# Nanobody edits against a winged helix-turn-helix protein

The binder covers a mostly helical surface of a winged helix-turn-helix domain-containing protein from a Planctomycetaceae bacterium. This surface runs from a proline-rich stretch near the N-terminus, along a helix with nonpolar and acidic side chains, to a short loop between two later helices.

Target sequence: MSHEPEDTPPESPAGHHISIGLAAGEIWEYLKEHGPATQTRLTRELNLPRDLVLQGIGWLAREEKLVFREVRRSRLIELA

The binder is a nanobody (VHH), with starting sequence: EVQLVESGGGLVQAGGSLRLSCVASGIDVKDSMLAWYRQPPGNERDWVATISKFASAYADSVKGRFTVSRDNAKNTLYLQMNSLEPEDTATYYCWDFKNKIWGQGTLVTVSS

In silico complex, binder last:
């Protein structure tokens, strides 16, 4: 824990939802270019906070754009 | 250490234009999700625009008038503001989602 921000951006329904949607787009493009990936790899390779990556995965899952596959105790995430 | 430094604010007449800059260090702007927020005097910060690696999005109040962009060679985020209105008067901040860091802000005053 390096730093507690004093001025977290005000929550705006449009701004917050937009950020999740943009994160979902980055995840989608990554999977399109690089194929299936774990959540850990997505978080490492995308320059986004972990929470936003998780929210973006949820967004894509809600839109039925992902398939989740269990491989050797790992969950691979891939485009449907 | 991540640092964001805004500049380019000033006094401008309604209908005018300004371009704000946010110079980054400690991150690569080309790979970052970054945003502009603004804080009108005596009010809360409002979201203005976000740019990600592949796309940009804007608040309804600025859509068509403001454009977010970046210059990867200068590691700088821009906000081009056209058709400025007095309601655009605010301190403008850039924000880095990954590191949760604000810049110090730059004041824009739009006179009628």

All structures and outcomes here are model predictions, and none has been tested experimentally. Residues are numbered sequentially along each chain, not by an antibody scheme.

Initially, binder M33 in CDR1 lies among target L22, A23, L48 and L52, while CDR2 meets target L22, E26 and E29. CDR1 and CDR3 flank the target's N47–P49 loop, and the framework covers target P9, P10, G15 and I18. Each round edits the best design so far, and edited positions always belong to the binder.

## Round 1: S32P, K53D, A55W, F97W

With S32P, K53D, A55W and F97W, the binder is expected to bind much less tightly. The model cannot place it reliably, so the new contacts are unknown. Proline lacks the hydroxyl of S32, which hydrogen-bonds to target N47, and D53 would bring negative charge toward target E26. Either could contribute, as could the bulky tryptophans.

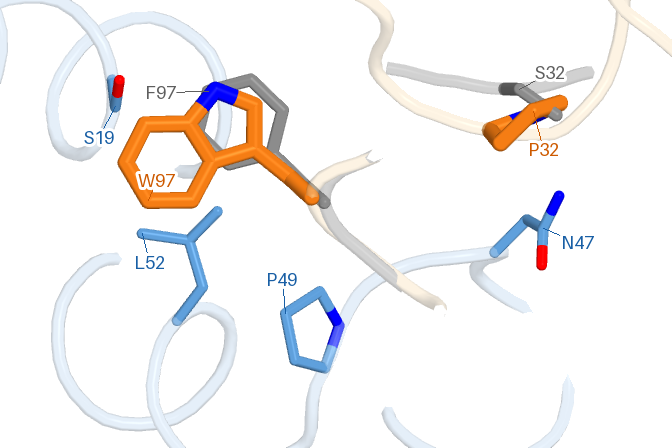
F97W and S32P, overlaid on the earlier pose near target S19, N47 and P49, with old side chains gray, new ones orange and target residues blue. Each close-up shows one of several predicted models, with close polar atoms joined by dashes; some don't hold up in repeat predictions, and the text doesn't count them.

## Round 2: D31N, S32I, F54Y

Our model estimates that D31N, S32I and F54Y together diminish binding. Positions 31 and 32 both lose their hydrogen bonds to target N47, although I32 rests against it. Y54 meets target E26 and E29 as F54 does, so CDR1 is the likelier source of the loss.

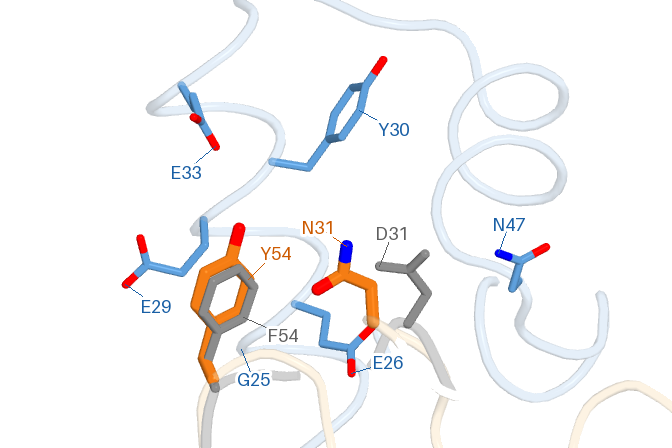
F54Y and D31N with target E26, E29 and N47.

## Round 3: K53H, W95E, K98L

Against the target, the K53H, W95E, K98L variant is predicted to perform far worse than the best design so far. H53 hydrogen-bonds to target E26, but E95 gives up the tryptophan's contact with target P9 and sits near target E11, a like charge. L98 loses the lysine's hydrogen bond to the target L48 backbone, and binder Y37 also leaves P9. Repulsion and lost packing plausibly add up.

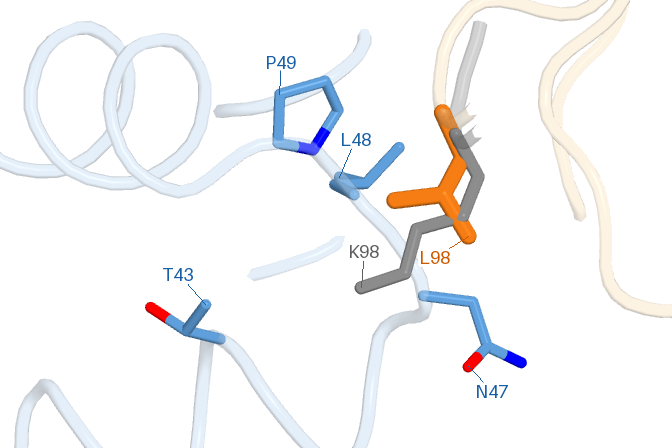
K98L beside target N47, L48 and P49.

## Round 4: S32Y

With S32Y, the binder is expected to bind more tightly. The serine's hydrogen bond to target N47 gives way to tyrosine lying against that residue. The broad ring probably offers enough surface to compensate, even though binder M33 loses contact with target L52. S32Y is carried forward.

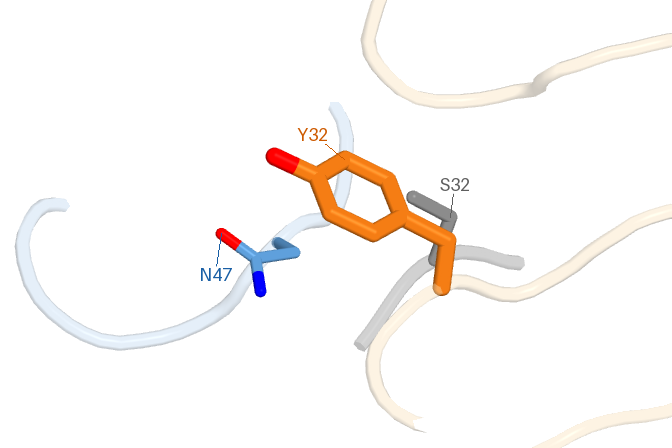
S32Y next to target N47.

## Round 5: D31Y, Y32I, S52D, F97V

Our model estimates that D31Y, Y32I, S52D and F97V sharply diminish binding. No dependable pose emerges. The edits remove the rings that meet target N47 and P49 and put an acid where S52 touches target E26, but these possible causes cannot be separated.

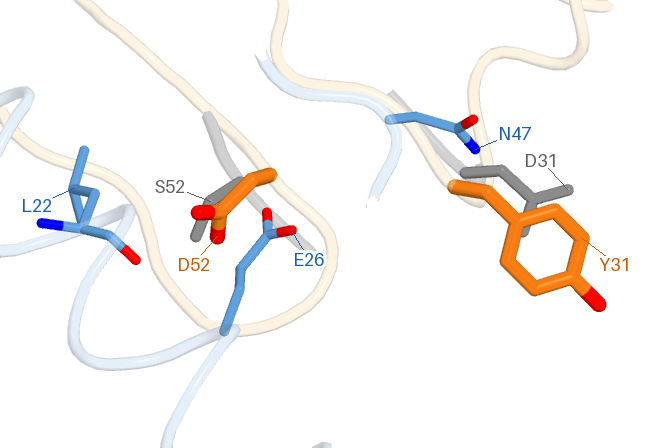
D31Y and S52D, overlaid on the earlier pose with target L22, E26 and N47.

## Round 6: Y32L, M33L, S52M, F97Y

The Y32L, M33L, S52M, F97Y variant is predicted to fare far worse than the best design so far. Its placement is again uncertain. Branched leucine may fit among target L22, A23 and L48 less well than flexible M33, and M52 needs more room beside target E26 than serine does.

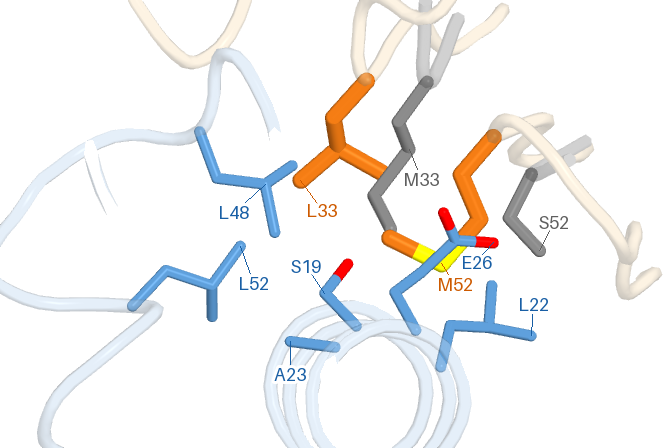
M33L and S52M with target L22, A23, E26 and L48.

## Round 7: D31N, K53R, S56T, A57G

With D31N, K53R, S56T and A57G, the binder is expected to bind more tightly. R53 keeps its backbone hydrogen bond to target E26 and adds a salt bridge with it, a hydrogen bond to the target E45 backbone and contact with target L46. Arginine's broad charged tip suits this cluster of oxygens and is a plausible contributor, though it is not tested alone.

N31 preserves the backbone hydrogen bond to target N47, while T56 and G57 only graze the helix. Binder M33 regains target L52, and binder W47 reaches target A14. All four edits are carried forward.

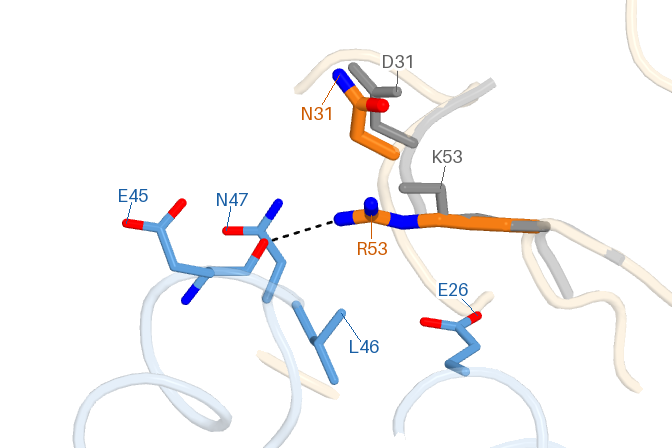
K53R and D31N with target E26, E45, L46 and N47.

## Round 8: K98T

Our model estimates that K98T diminishes binding. In the best design so far, K98 lies along target N47 and L48. Threonine gains a hydrogen bond to the N47 backbone but no longer reaches L48, suggesting that the new bond does not make up for lysine's length or charge.

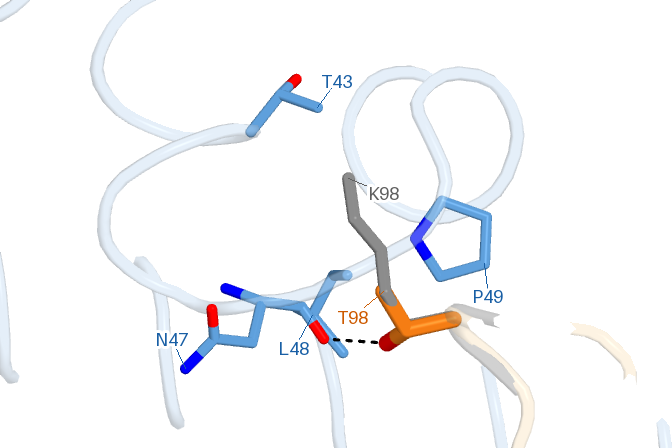
K98T beside target N47, L48 and P49.

## Round 9: S52V, G57L, K98R

Against the target, the S52V, G57L, K98R variant is predicted to perform far worse than the best design so far. V52 and R98 keep their predecessors' partners, and L57 settles against target I18 and L22. However, binder R53 loses its backbone hydrogen bond and packing with target E26, and binder M33 trades target A23 for S19. Added bulk may displace CDR2.

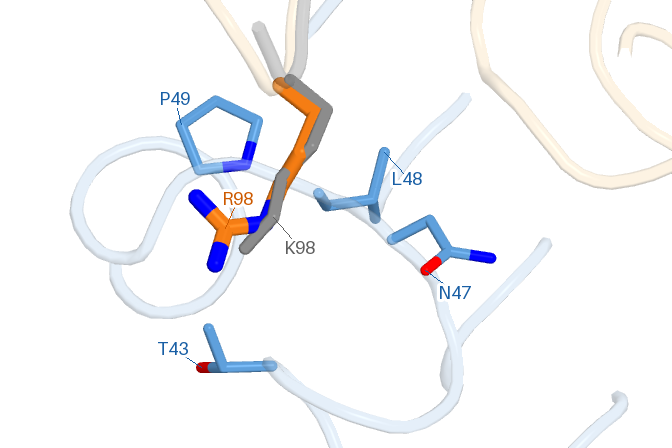
K98R beside target N47, L48 and P49.

## Round 10: S52N

With S52N, the binder is expected to bind much less tightly. Serine fits against target L22 and E26, whereas asparagine hydrogen-bonds to the L22 backbone and leaves E26, with the binder in a different pose. The original arrangement probably has too little room for the amide.

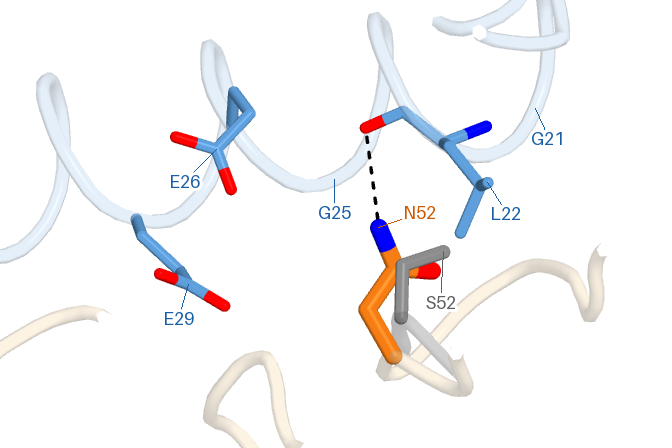
S52N with target L22, G25 and E26, the old binder overlaid on the new pose.

## Round 11: W95I

Our model estimates that W95I greatly diminishes binding. Tryptophan lies against target P9, a favorable pairing of an aromatic face with a proline ring, while isoleucine makes no lasting contact. Binder Y37, W47 and F97 also lose target P9, A14 and S19, respectively, despite a regained hydrogen bond from binder K98 to target L48. W95 thus appears to support the wider interface.

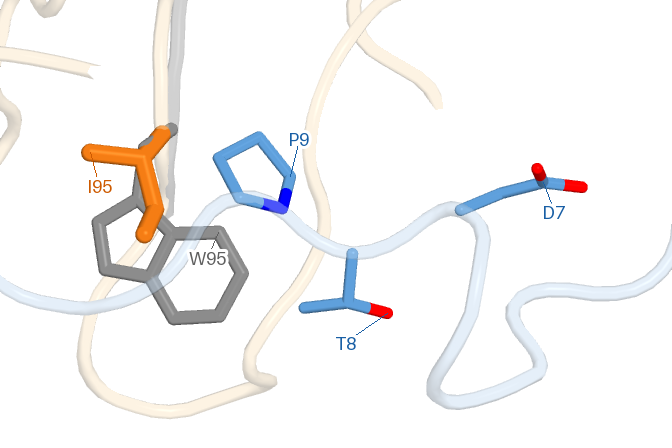
W95I near target D7, T8 and P9.

## Round 12: S52G, A55G, K100S

The S52G, A55G, K100S variant is predicted to outperform the best design so far. G52 only brushes target L22 and E26, G55 stays at the edge of L22, and S100 drops the lysine's faint contact with target E6. Binder M33 gains target S19. A trimmer CDR2 may let its neighbors seat better, but no single edit can be credited. All three are carried forward.

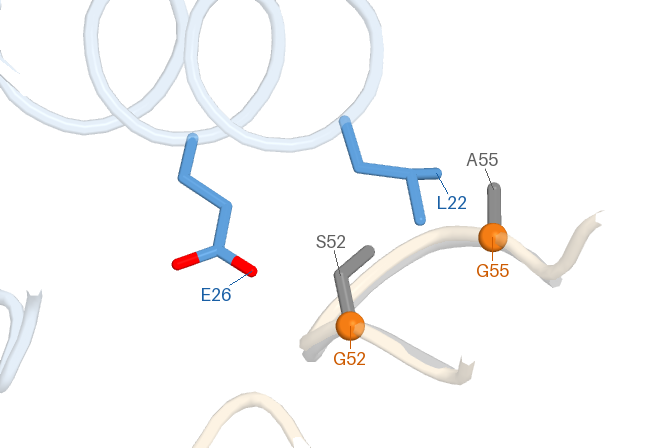
S52G and A55G facing target L22 and E26.

## Round 13: Y32G

With Y32G, the binder is expected to bind less tightly. Glycine hardly reaches target N47, and binder N31 loses its backbone hydrogen bond there, although binder K98 gains one to target L48. The tyrosine may both cover N47 and steady CDR1.

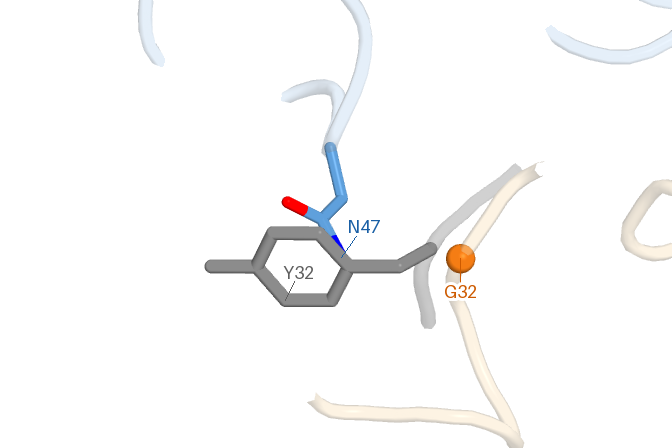
Y32G next to target N47.

## Round 14: Y32E, T50M, R53Q, F97Y

Our model estimates that Y32E, T50M, R53Q and F97Y strongly diminish binding. Neutral Q53 hydrogen-bonds to the target E45 and L46 backbone but forms no salt bridge with target E26. E32 and Y97 only skim the target's loop, while M50 retains target L22. The pose shifts, and binder M33 loses target S19, A23 and L52. New contacts with target P13 apparently do not compensate.

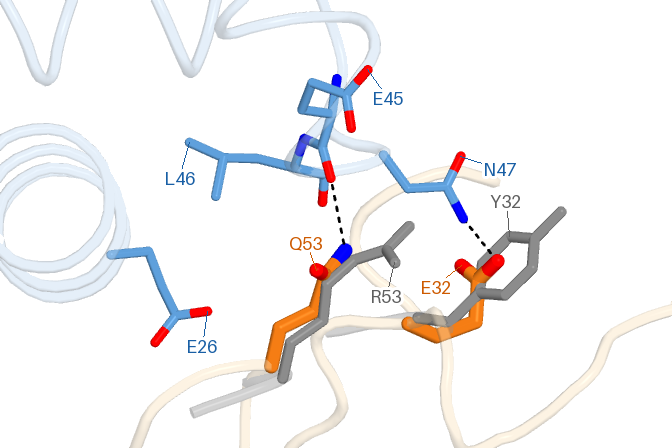
R53Q and Y32E with target E26, E45, L46 and N47, the old binder overlaid on the new pose.

## Round 15: Y32L, I51M, G52A

Against the target, the Y32L, I51M, G52A variant is predicted to perform worse than the best design so far. L32 still meets target N47, M51 loses a marginal contact with target L22, and A52 presses on L22 and E26. Binder F97 leaves target S19. These modest changes do not single out a cause.

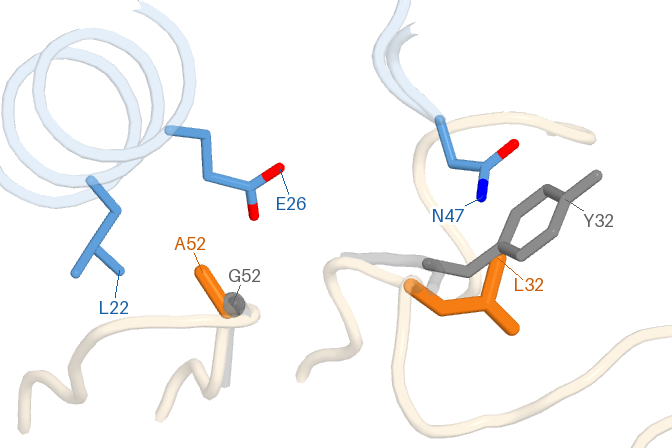
G52A and Y32L with target L22, E26 and N47.

## Round 16: G57S

With G57S, the binder is expected to bind much less tightly. Serine rests against target I18, which glycine only grazes, but binder M33 loses target S19 and L52. A side chain here may disturb how the helix sits against the binder.

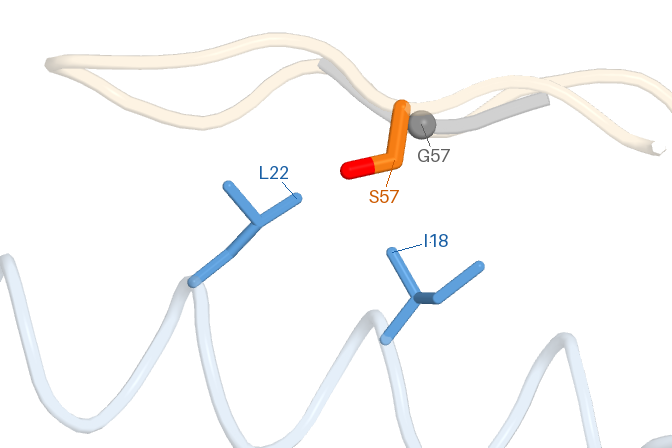
G57S beside target I18 and L22.

## Round 17: G57L

Our model estimates that G57L diminishes binding. Leucine contacts target I18 and L22, and binder T50 and R53 gain hydrogen bonds to target S19 and L46. Yet binder M33 loses S19, and binder W47 loses target A14. Leucine costs less than serine, so size alone is not the explanation; its better match to nonpolar neighbors may offset part of the disturbance.

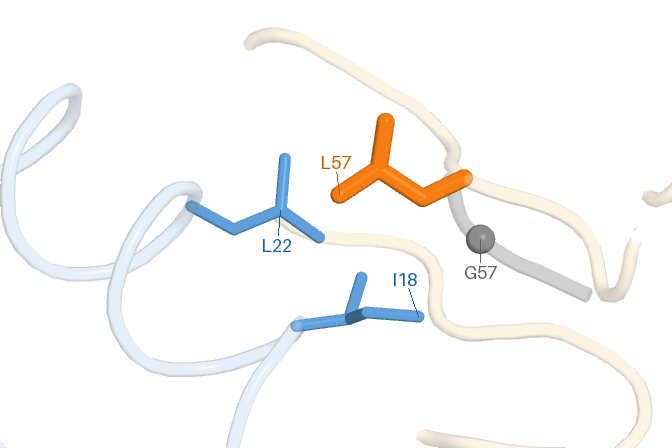
G57L beside target I18 and L22.

## Round 18: Y32F, G52Q, F54I, F97L

The Y32F, G52Q, F54I, F97L variant is predicted to fall far below the best design so far. F32 retains target N47, but I54 loses target E26 and L97 loses target S19. Q52 lies against target L22 and E26, while binder R53 loses its backbone hydrogen bond to E26 and binder M33 leaves target A23. Crowding at 52 and the missing rings at 54 and 97 may both matter.

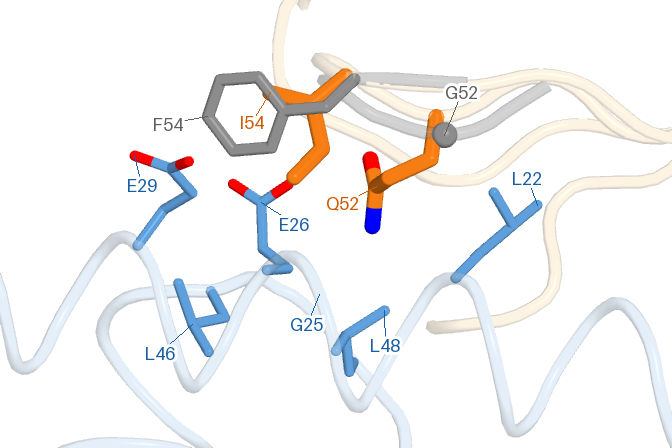
F54I and G52Q with target L22, E26 and E29.

## Round 19: N31D, T50A, G57N, W95Y

With N31D, T50A, G57N and W95Y, the binder is expected to bind much less tightly. D31 keeps the backbone hydrogen bond to target N47, but A50 nearly loses target L22, and N57 adds little. Y95 leaves target P9 and only grazes P13. The pose shifts, with binder Y37 and W47 losing target P9 and A14, losses also seen with W95I.

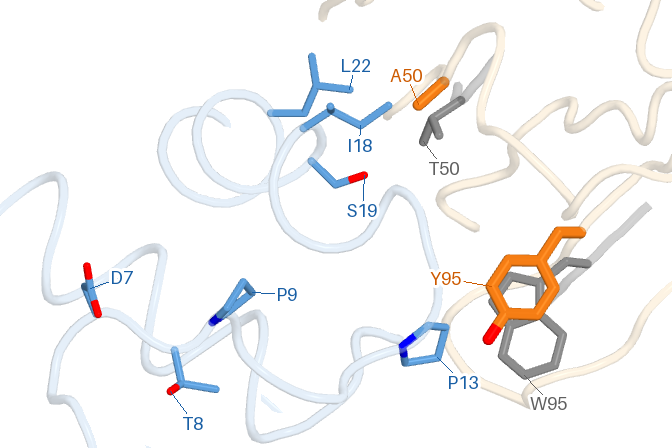
T50A and W95Y with target P9, P13 and L22.

## What the predictions favor

The best design overall comes from round 12 and carries D31N, S32Y, S52G, K53R, A55G, S56T, A57G and K100S. It has a confidently modelled interface and is predicted to bind far better than the starting design.

Final sequence: EVQLVESGGGLVQAGGSLRLSCVASGIDVKNYMLAWYRQPPGNERDWVATIGRFGTGYADSVKGRFTVSRDNAKNTLYLQMNSLEPEDTATYYCWDFKNSIWGQGTLVTVSS

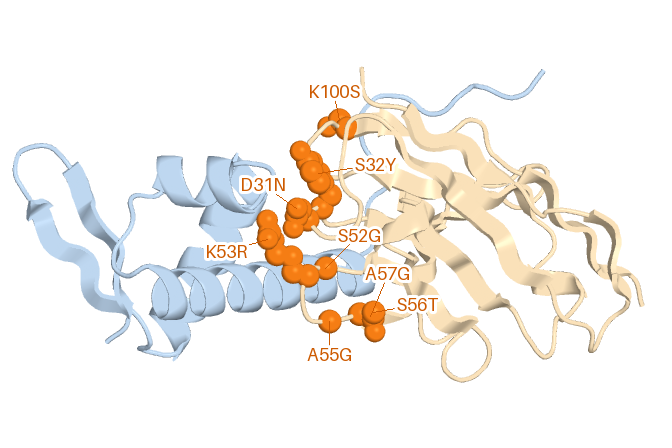
The final complex, with the target pale blue, the binder pale orange and side chains that differ from the start as orange spheres.

The predictions favor large aromatic residues against the target's N-terminal region, with binder W95, Y37 and W102 around target P9 and binder W47 over target A14, G15 and I18. Binder R45 adds contact with target P10. At the center, binder M33 supplies a flexible nonpolar chain among target L22, A23, L48 and L52, flanked by binder T50 and F97.

At the target's N47–P49 loop, they favor tyrosine at binder position 32, a backbone hydrogen bond from 31 and the long lysine at 98. Around target E26, they favor a positive R53 and an aromatic F54, with glycine at binder positions 52 and 57 facing the helix. Support is firmest at 32, 52, 57, 95 and 98, where single edits are tested.

The predictions argue against enlarging 52 or 57, shrinking 32, 95 or 98 and, less directly, placing acids near the target's glutamates. A new hydrogen bond or contact does not appear to help when it comes at the cost of the surrounding fit.